An antibody Fv against a redoxin domain-containing protein

The surface this antibody covers is made largely of helices and loops, where exposed phenylalanines, prolines and alanines lie beside polar and charged side chains. It belongs to a redoxin domain-containing protein from the leotiomyceta fungi, and the sequence may represent just one domain. All structures and binding outcomes here are computational estimates, and none has been measured.

Target: MLATRRSAATAIIRASRRAALFHSTRPSFVKVGDGLPDLEVLTENSPGNKVNLAKELKEGKGLIIGSPGAFSPACSAAYVPGFANHPKLTGAGKVFVVSVNDAFVTGAWSKVIDPEQKSGIRFLGDANGEFTKALDLDFDASSIFGNHRSKRYVLVIEDGKVQKTFIEPDNTGLNGKNMRDKAPRIFAKGS

Starting Fv: VH: EVQLQQPGPVLVKPGASVRMSCKASGYTSPLYWMNWVKQSHGKSLEWIGIIINVIRQTKYNQKFKGKATLTVDTSSSTAYMELNSLTSEDSAVYYCTRLEVDVKKMEIMVYWGQGTSVTVSS VL: DVVLTQTPLSLPVNIGDQASISCKSTKSLDDSFFGLNLDWYLQKPGQSPQLLIYLISNRASGVPDRFSGSGSGTDFTLKISRVEAEDLGVYYCFQQLGPYTFGSGTKLEIK

Predicted structure:
Amino acid sequence: MLATRRSAATAIIRASRRAALFHSTRPSFVKVGDGLPDLEVLTENSPGNKVNLAKELKEGKGLIIGSPGAFSPACSAAYVPGFANHPKLTGAGKVFVVSVNDAFVTGAWSKVIDPEQKSGIRFLGDANGEFTKALDLDFDASSIFGNHRSKRYVLVIEDGKVQKTFIEPDNTGLNGKNMRDKAPRIFAKGS
Amino acid sequence: EVQLQQPGPVLVKPGASVRMSCKASGYTSPLYWMNWVKQSHGKSLEWIGIIINVIRQTKYNQKFKGKATLTVDTSSSTAYMELNSLTSEDSAVYYCTRLEVDVKKMEIMVYWGQGTSVTVSS
Amino acid sequence: DVVLTQTPLSLPVNIGDQASISCKSTKSLDDSFFGLNLDWYLQKPGQSPQLLIYLISNRASGVPDRFSGSGSGTDFTLKISRVEAEDLGVYYCFQQLGPYTFGSGTKLEIK
């Protein structure tokens, strides 16, 4: 793996003094205080309908909910419905579910999860994984789906900046109970 | 409650194809994952593949690629598996098993058919 | 591919005994990308399998509380606190991380 010979060092650095100056591992994930990727790569309902979340969430509150894949059983049974059915969802501002799928798949998923279209959640496809990769929240799901996919994550956004992050897998969140509890934990602390 | 009905025992000749059904009755979810599972006599269970009814996306165990074909008919609540080029090694009980979600209750339900015994006579 | 190895392969018990069945995987199942990473099934004689435990420790609807599941990583356990006659059959663990696979099976039978 190209980034891994002795650490996350680059392959260009030979006997490099930068390798000798290597410091503690920094977080590789999106973190509190970051802005959103200014990318027009997400799609809604059709491939031509592009959405830029940095622009959509430049002002006000929002939630970005990352899913490994539309029509995943656990995401369809617990994870996304936990948000869609939550009484405090209306106070979260603009809410988006993002998965590495094409727009037709995410649109079909929206109609199954929110058939009355009452939640206000917008389902977006990251067909090439570009938004997810820019957040460093992709993982290699090639053995399962044949490509890189999104981790399960939630970003709480205010005025274009990340205020809170909830990212899986972590040391705590790898079973269905965590997925059922994700929305309550996010909404339980002051909003 | 959902019940999955599979056909009774089938006797077929080597080289033939068989298409077996898995019909749901009772109140059913609009979204389900239909899996098919093989159990040879005295052996463990083998997963064949899965189909998602809404988008008709399939994934197969590599061992069964080219052997099994999964389809669904949403108007009749019936899933199908076709096995081609049958040999004596295909003699087994074949189960359909259906995972459903209830989005409002946030529940997962799993149902199994009673199995179809396929015998390939040499 | 993920291989699930169950021990014991045969577990003779008396009614009322505690029973414990182990399932070990060749890869960690902590990656809960799918959320259904390890399940337990019971196949009674002459019947199709029935779901007992999903997501390691959650009992399926209608499953008595004498059944419990636990584990993490590569090591998982199904326990029956007091075996009843209706519990006899073959128990399988099942994983959905990679290509779906069933464990080798554990036959619970009367001594």

Numbering runs sequentially along each chain. Binder residues are marked VH or VL, and unmarked residues are the target's. At the outset, CDR-H1 and CDR-H2 gather around Phe71, CDR-H3 lies along the helical stretch from Ser76 to Asn85, and CDR-L1 covers Phe139, Ile144 and Phe145. Each mutant is built on and compared with the template, the best design so far.

The first mutant combines VH Val101Asn in CDR-H3 with VL Ser32Leu in CDR-L1, and is expected to be a much weaker binder. VH Val101 rests on Ser76 and Ala77 in the template, while VL Ser32 only grazes Gly173 and Leu174. A polar amide may suit the valine's site poorly, but the mutant cannot be placed reliably on the target, so its contacts offer no explanation.

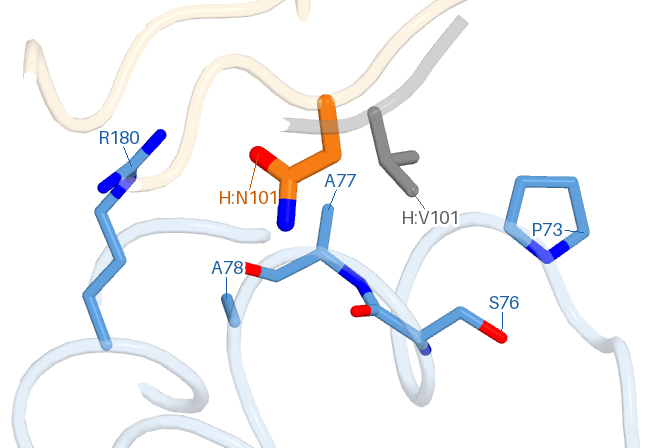
VH Val101Asn laid onto the template's pose near Ser76 and Ala77, with the old side chain gray, the new one orange and target residues blue. Each close-up shows one of several predicted models, with close polar atoms joined by dashes; the text goes by what most predictions agree on, which may be fewer bonds.

With VH Met106Phe in CDR-H3 and VL Ser32Asn, the modelled interface deteriorates sharply. The ring at VH 106 keeps the methionine's contact with Pro81 and adds Gly82, but the backbone hydrogen bond to Arg180 gives way to packing. VL Asn32 merely brushes Arg152, and VL Leu55 leaves Gly176. Added nonpolar contact does not guarantee a better fit.

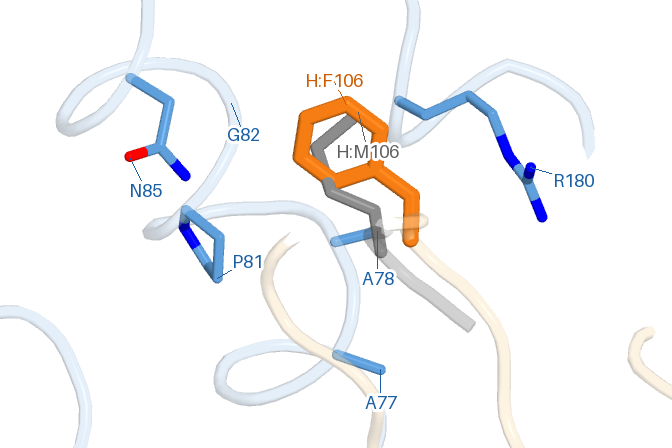
VH Met106Phe beside Pro81, Gly82 and Arg180.

Pairing VH Met106Glu with VL Leu36Phe in CDR-L1 is predicted to be advantageous. The glutamate retains the Pro81 contact and the backbone bond to Arg180, and adds a hydrogen bond to Asn85, whose amide suits a carboxylate. At VL 36, a leucine that hardly reaches Pro73 becomes a ring lying on Ala74 and Ala77. Either swap could contribute, and both enter the template.

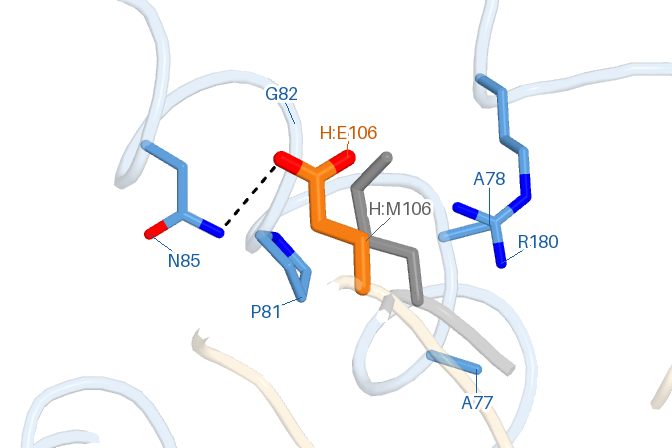
VH Met106Glu near Pro81, Asn85 and Arg180.

VL Phe33Gly, alone in CDR-L1, yields what is expected to be a stronger binder. The ring's packing on Pro68 and Phe139 disappears, and the glycine backbone takes over a hydrogen bond to Arg152 from the backbone of VL Ser32. That serine now settles against Phe139 and Lys151. Removing bulk probably lets the loop seat itself better, and this mutant becomes the template.

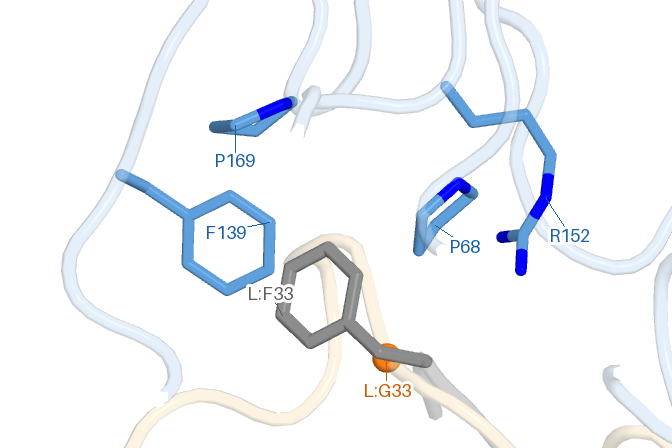
VL Phe33Gly with Pro68, Phe139 and Arg152.

The reversion VL Phe36Leu is predicted to be damaging. Leucine touches Pro73 and Ala74, as phenylalanine does in this template, but falls short of Ala77. Because the swap is made alone, it shows that the model prefers the ring, probably because a broad face covers more of a helix with such small side chains.

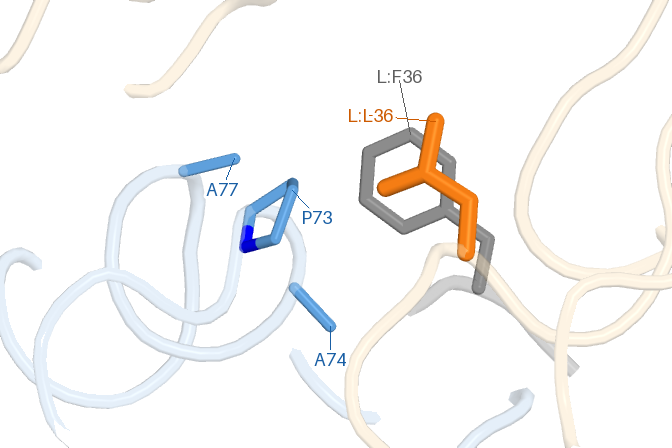
VL Phe36Leu against Pro73, Ala74 and Ala77.

When VL Ser32Asn accompanies VL Leu97Ile in CDR-L3, the modelled interface deteriorates. The serine hydrogen-bonds to Glu168 and to the backbone of Arg152. Asparagine stays on Phe139 and bonds to Arg152 through its own backbone, but loses Glu168 and Lys151. Either residue at VL 97 only skims Ile144, so the lost hydroxyl is the likelier cause.

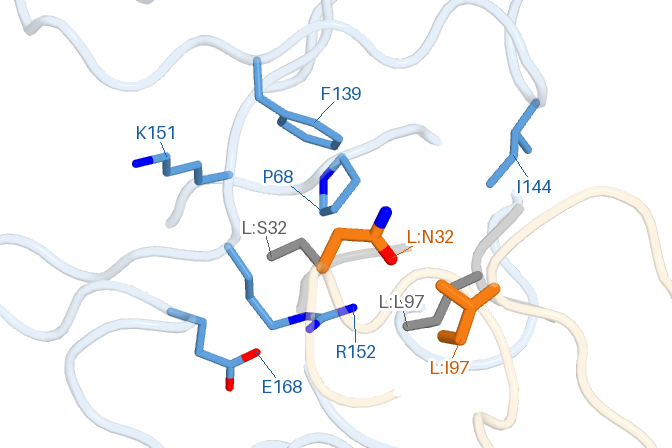
VL Ser32Asn and VL Leu97Ile with Phe139, Ile144, Arg152 and Glu168.

VH Leu99Ile in CDR-H3 plus VL Gly33Arg gives a far weaker predicted binder. Isoleucine, which branches closer to the backbone, loses the leucine's contact with Pro73. The arginine keeps the backbone bond to Arg152 and reaches Phe139 and Asp170, but the Fv adopts a different pose. Renewed bulk at VL 33 may be responsible, though the swaps cannot be separated.

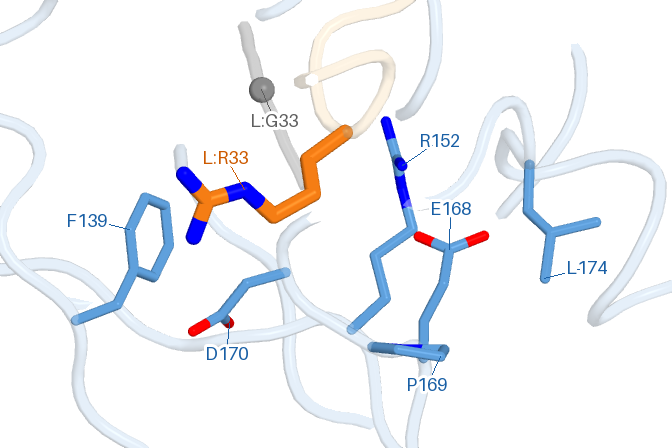
VL Gly33Arg near Phe139, Arg152 and Asp170.

Combining VH Glu106Pro with VL Asn37Asp in CDR-L1 is predicted to be severely damaging. Proline restricts the backbone and cannot reproduce the glutamate's hydrogen bond to Asn85, while VL Asn37 has no persistent target contact to lose. No dependable pose emerges, so any structural explanation is conjecture.

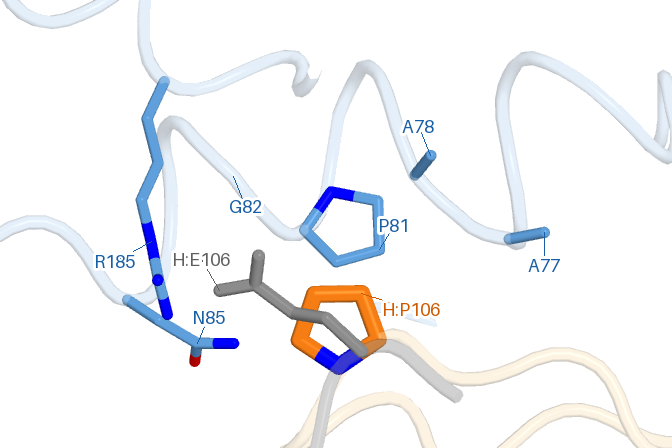
VH Glu106Pro laid onto the template's pose near Pro81 and Asn85.

The CDR-L1 mutant VL Ser32Gln with VL Phe34Ser is expected to bind much more weakly. In the template, VL Phe34 lies among Phe71, Ser72, Pro73, Ile144 and Phe145, with a backbone bond to Ser72. A small polar serine cannot fill this largely hydrophobic site and makes only glancing contacts. The glutamine keeps Phe139 but loses the hydrogen bonds of VL Ser32, and the pose shifts.

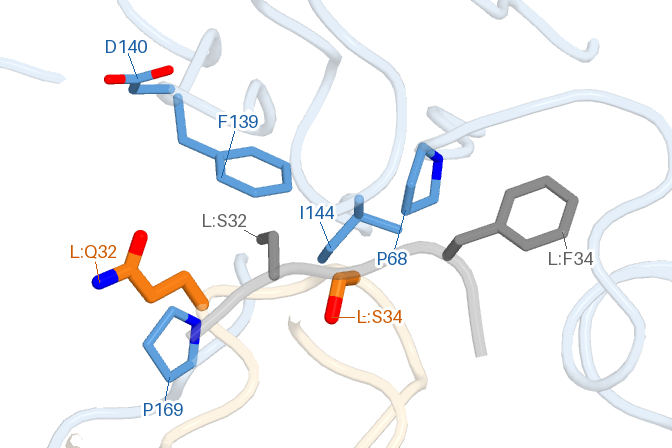
VL Phe34Ser and VL Ser32Gln near Phe139 and Ile144, with the old binder laid onto the new pose.

VH Val103Glu in CDR-H3 and VL Ser32Pro together make the modelled interface deteriorate greatly. The valine packs against Pro81 and Ile113 and bonds through its backbone to Asn85. Glutamate holds none of these, plausibly because its charge suits the nonpolar patch poorly. The proline, lacking a hydroxyl, retains only Phe139. In the shifted pose VH Glu106 gains a salt bridge to Arg180, which evidently does not compensate.

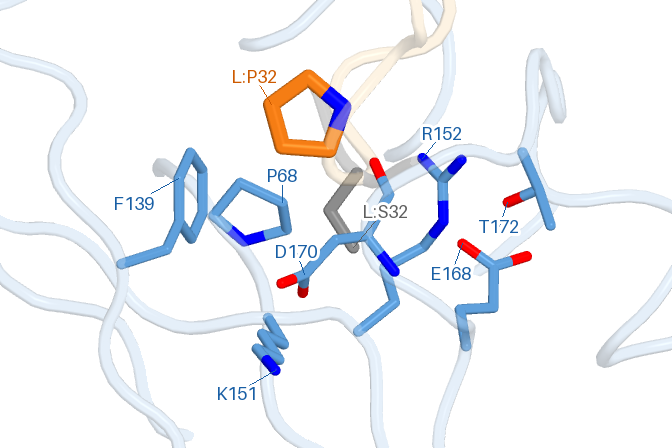
VL Ser32Pro with Phe139, Arg152 and Glu168.

For VL Asp31Tyr with VL Gly35Pro, both in CDR-L1, the prediction is a far weaker binder. The tyrosine loses the aspartate's faint contact with Glu168 and Pro169, while the proline firms up the glycine's light touch on Ala74. The pose moves, breaking the bonds from VL Ser32 to Arg152 and from VL Phe34 to Ser72. Bulk or rigidity at these positions may distort the loop between them.

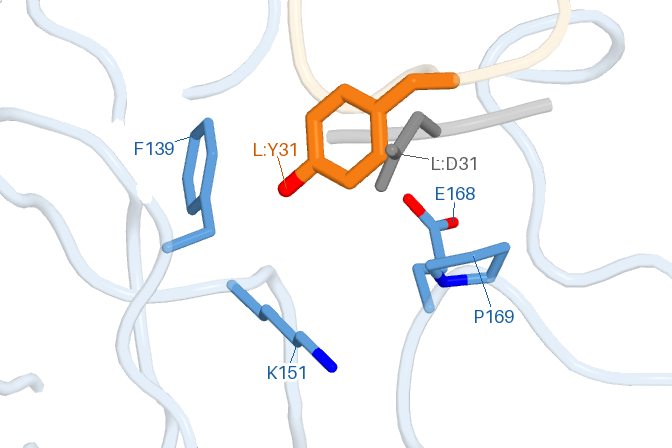
VL Asp31Tyr near Glu168 and Pro169.

VH Trp33Leu in CDR-H1, made with VL Leu55Ile in CDR-L2, is predicted to be highly damaging. Tryptophan spans Phe71, Pro73 and Ser76 and hydrogen-bonds to the Phe71 backbone. Leucine, smaller and without a side-chain donor, keeps only Pro73, and the pose shifts. VL 55 gives up just a marginal contact with Ala78, so the missing indole probably matters more.

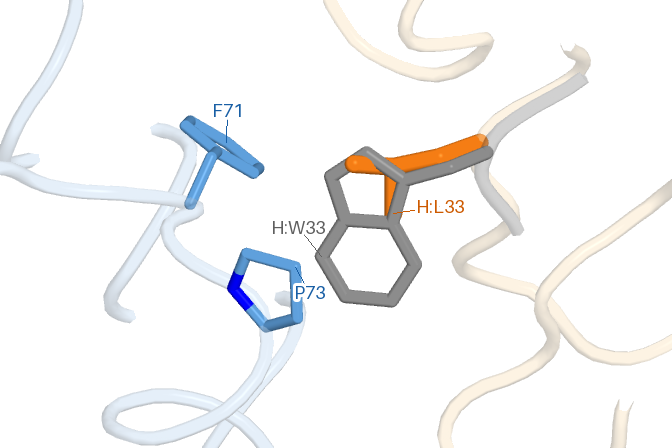
VH Trp33Leu beside Phe71 and Pro73, with the old binder laid onto the new pose.

With VH Leu31Met and VH Met34Ile in CDR-H1, plus VL Asp31Gly, the modelled interface improves. VH Met31 covers Phe71 and Val112 as the leucine does, and VH 34 has no lasting target contact in either form. VL Gly31 remains peripheral, though it removes a negative charge near Glu168. VH Val101 gains Ser76 as VH Leu99 loses Pro73. The contacts do not clearly explain the gain, and all three swaps pass into the template.

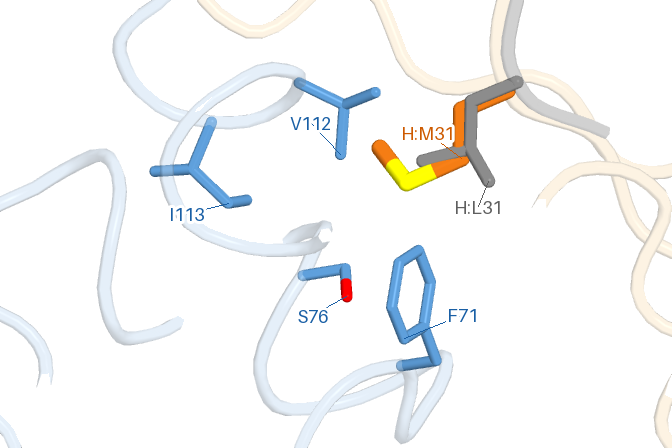
VH Leu31Met near Phe71 and Val112.

VL Gly98Phe in CDR-L3 is expected to make a weaker binder. The glycine scarcely meets Ser143 and Ile144, whereas the ring packs on Ile144. However, VL Phe34 loses that same residue, VL Pro99 leaves Ser143, and VL Ser32 leaves Phe139. The new ring seems to compete with neighbours already serving this surface.

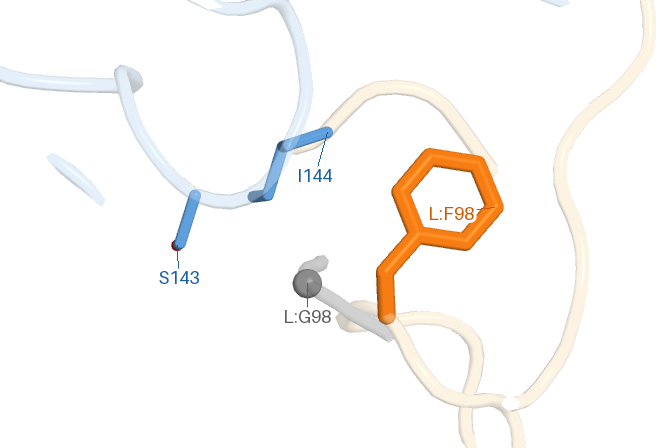
VL Gly98Phe beside Ser143 and Ile144.

The modelled interface deteriorates with VH Val54Ile in CDR-H2 and VL Gly33Trp. Isoleucine adds Val112 to the valine's contact with Phe71. The tryptophan makes a backbone bond to Arg152, which glycine only brushes in this template, but its ring finds no firm packing. VL Ser32 loses Phe139 and Glu168, again suggesting that bulk at VL 33 unsettles the loop.

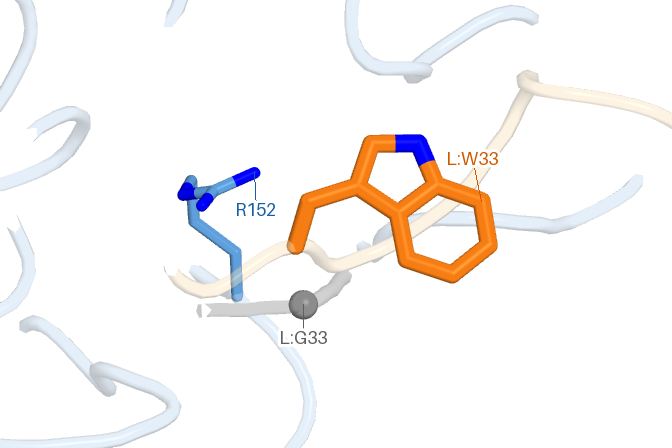
VL Gly33Trp beside Arg152.

VH Val54Tyr and VH Ile55Val in CDR-H2, joined by VL Phe36Gly, are predicted to be very damaging. Both VH positions stay on Phe71, and the tyrosine also reaches Ala108 and Val112. Glycine at VL 36, however, uncovers Ala74 and Ala77. The backbone of VL Phe34 loses its bond to Ala74, and VH Lys59 loses its bond to Ile144. Removal of the VL 36 ring is a likely contributor, given the leucine mutant.

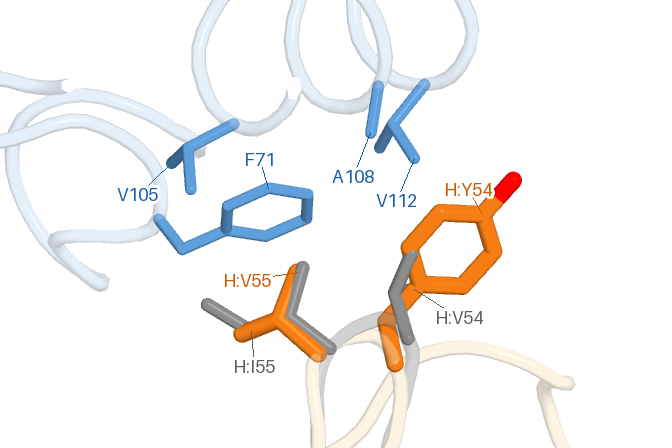
VH Val54Tyr and VH Ile55Val near Phe71, Ala108 and Val112.

The best design is therefore the template carrying VH Leu31Met, VH Met34Ile, VH Met106Glu, VL Asp31Gly, VL Phe33Gly and VL Leu36Phe. Its interface is modelled with confidence, and it is expected to be a much stronger binder than the starting Fv.

Final Fv: VH: EVQLQQPGPVLVKPGASVRMSCKASGYTSPMYWINWVKQSHGKSLEWIGIIINVIRQTKYNQKFKGKATLTVDTSSSTAYMELNSLTSEDSAVYYCTRLEVDVKKEEIMVYWGQGTSVTVSS VL: DVVLTQTPLSLPVNIGDQASISCKSTKSLDGSGFGFNLDWYLQKPGQSPQLLIYLISNRASGVPDRFSGSGSGTDFTLKISRVEAEDLGVYYCFQQLGPYTFGSGTKLEIK

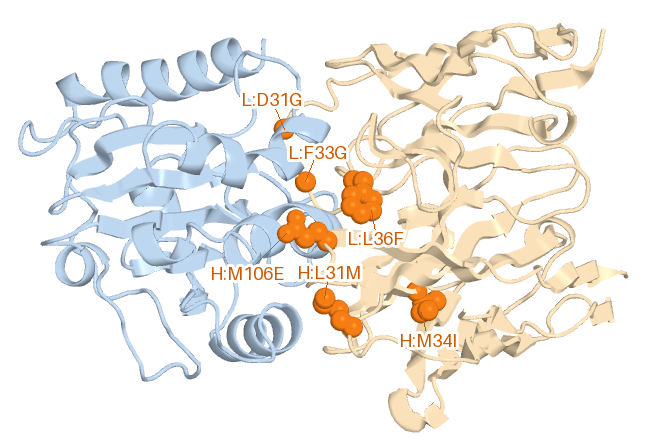
The final complex, with the target pale blue, the binder pale orange and side chains that differ from the start as orange spheres.

The predictions favor aromatic side chains around the target's stretch from Phe71 to Ala77: VH Trp33 on Phe71 and Pro73, VL Phe34 between Pro73, Ile144 and Phe145, and VL Phe36 over Ala74 and Ala77. Aliphatic residues at VH 31, 52, 54 and 55 surround Phe71, while valines at VH 101 and 103 follow the helix. Polar partners complete the site, with VH Glu106 bonding to Asn85, VH Lys59 to the Ile144 backbone, VL Ser32 to Arg152 and Glu168, and VL Tyr54 and VL Asn58 to Arg180.

The models prefer small residues near Phe139, Ile144 and Arg152, notably serine at VL 32 and glycine at VL 33 and 98. They argue against shrinking the central rings and, less directly because those swaps come in combination, against polar replacements for the CDR-H3 valines or new prolines in the contacting loops. Above all, they disfavor a larger side chain that gains its own contact by displacing its neighbours.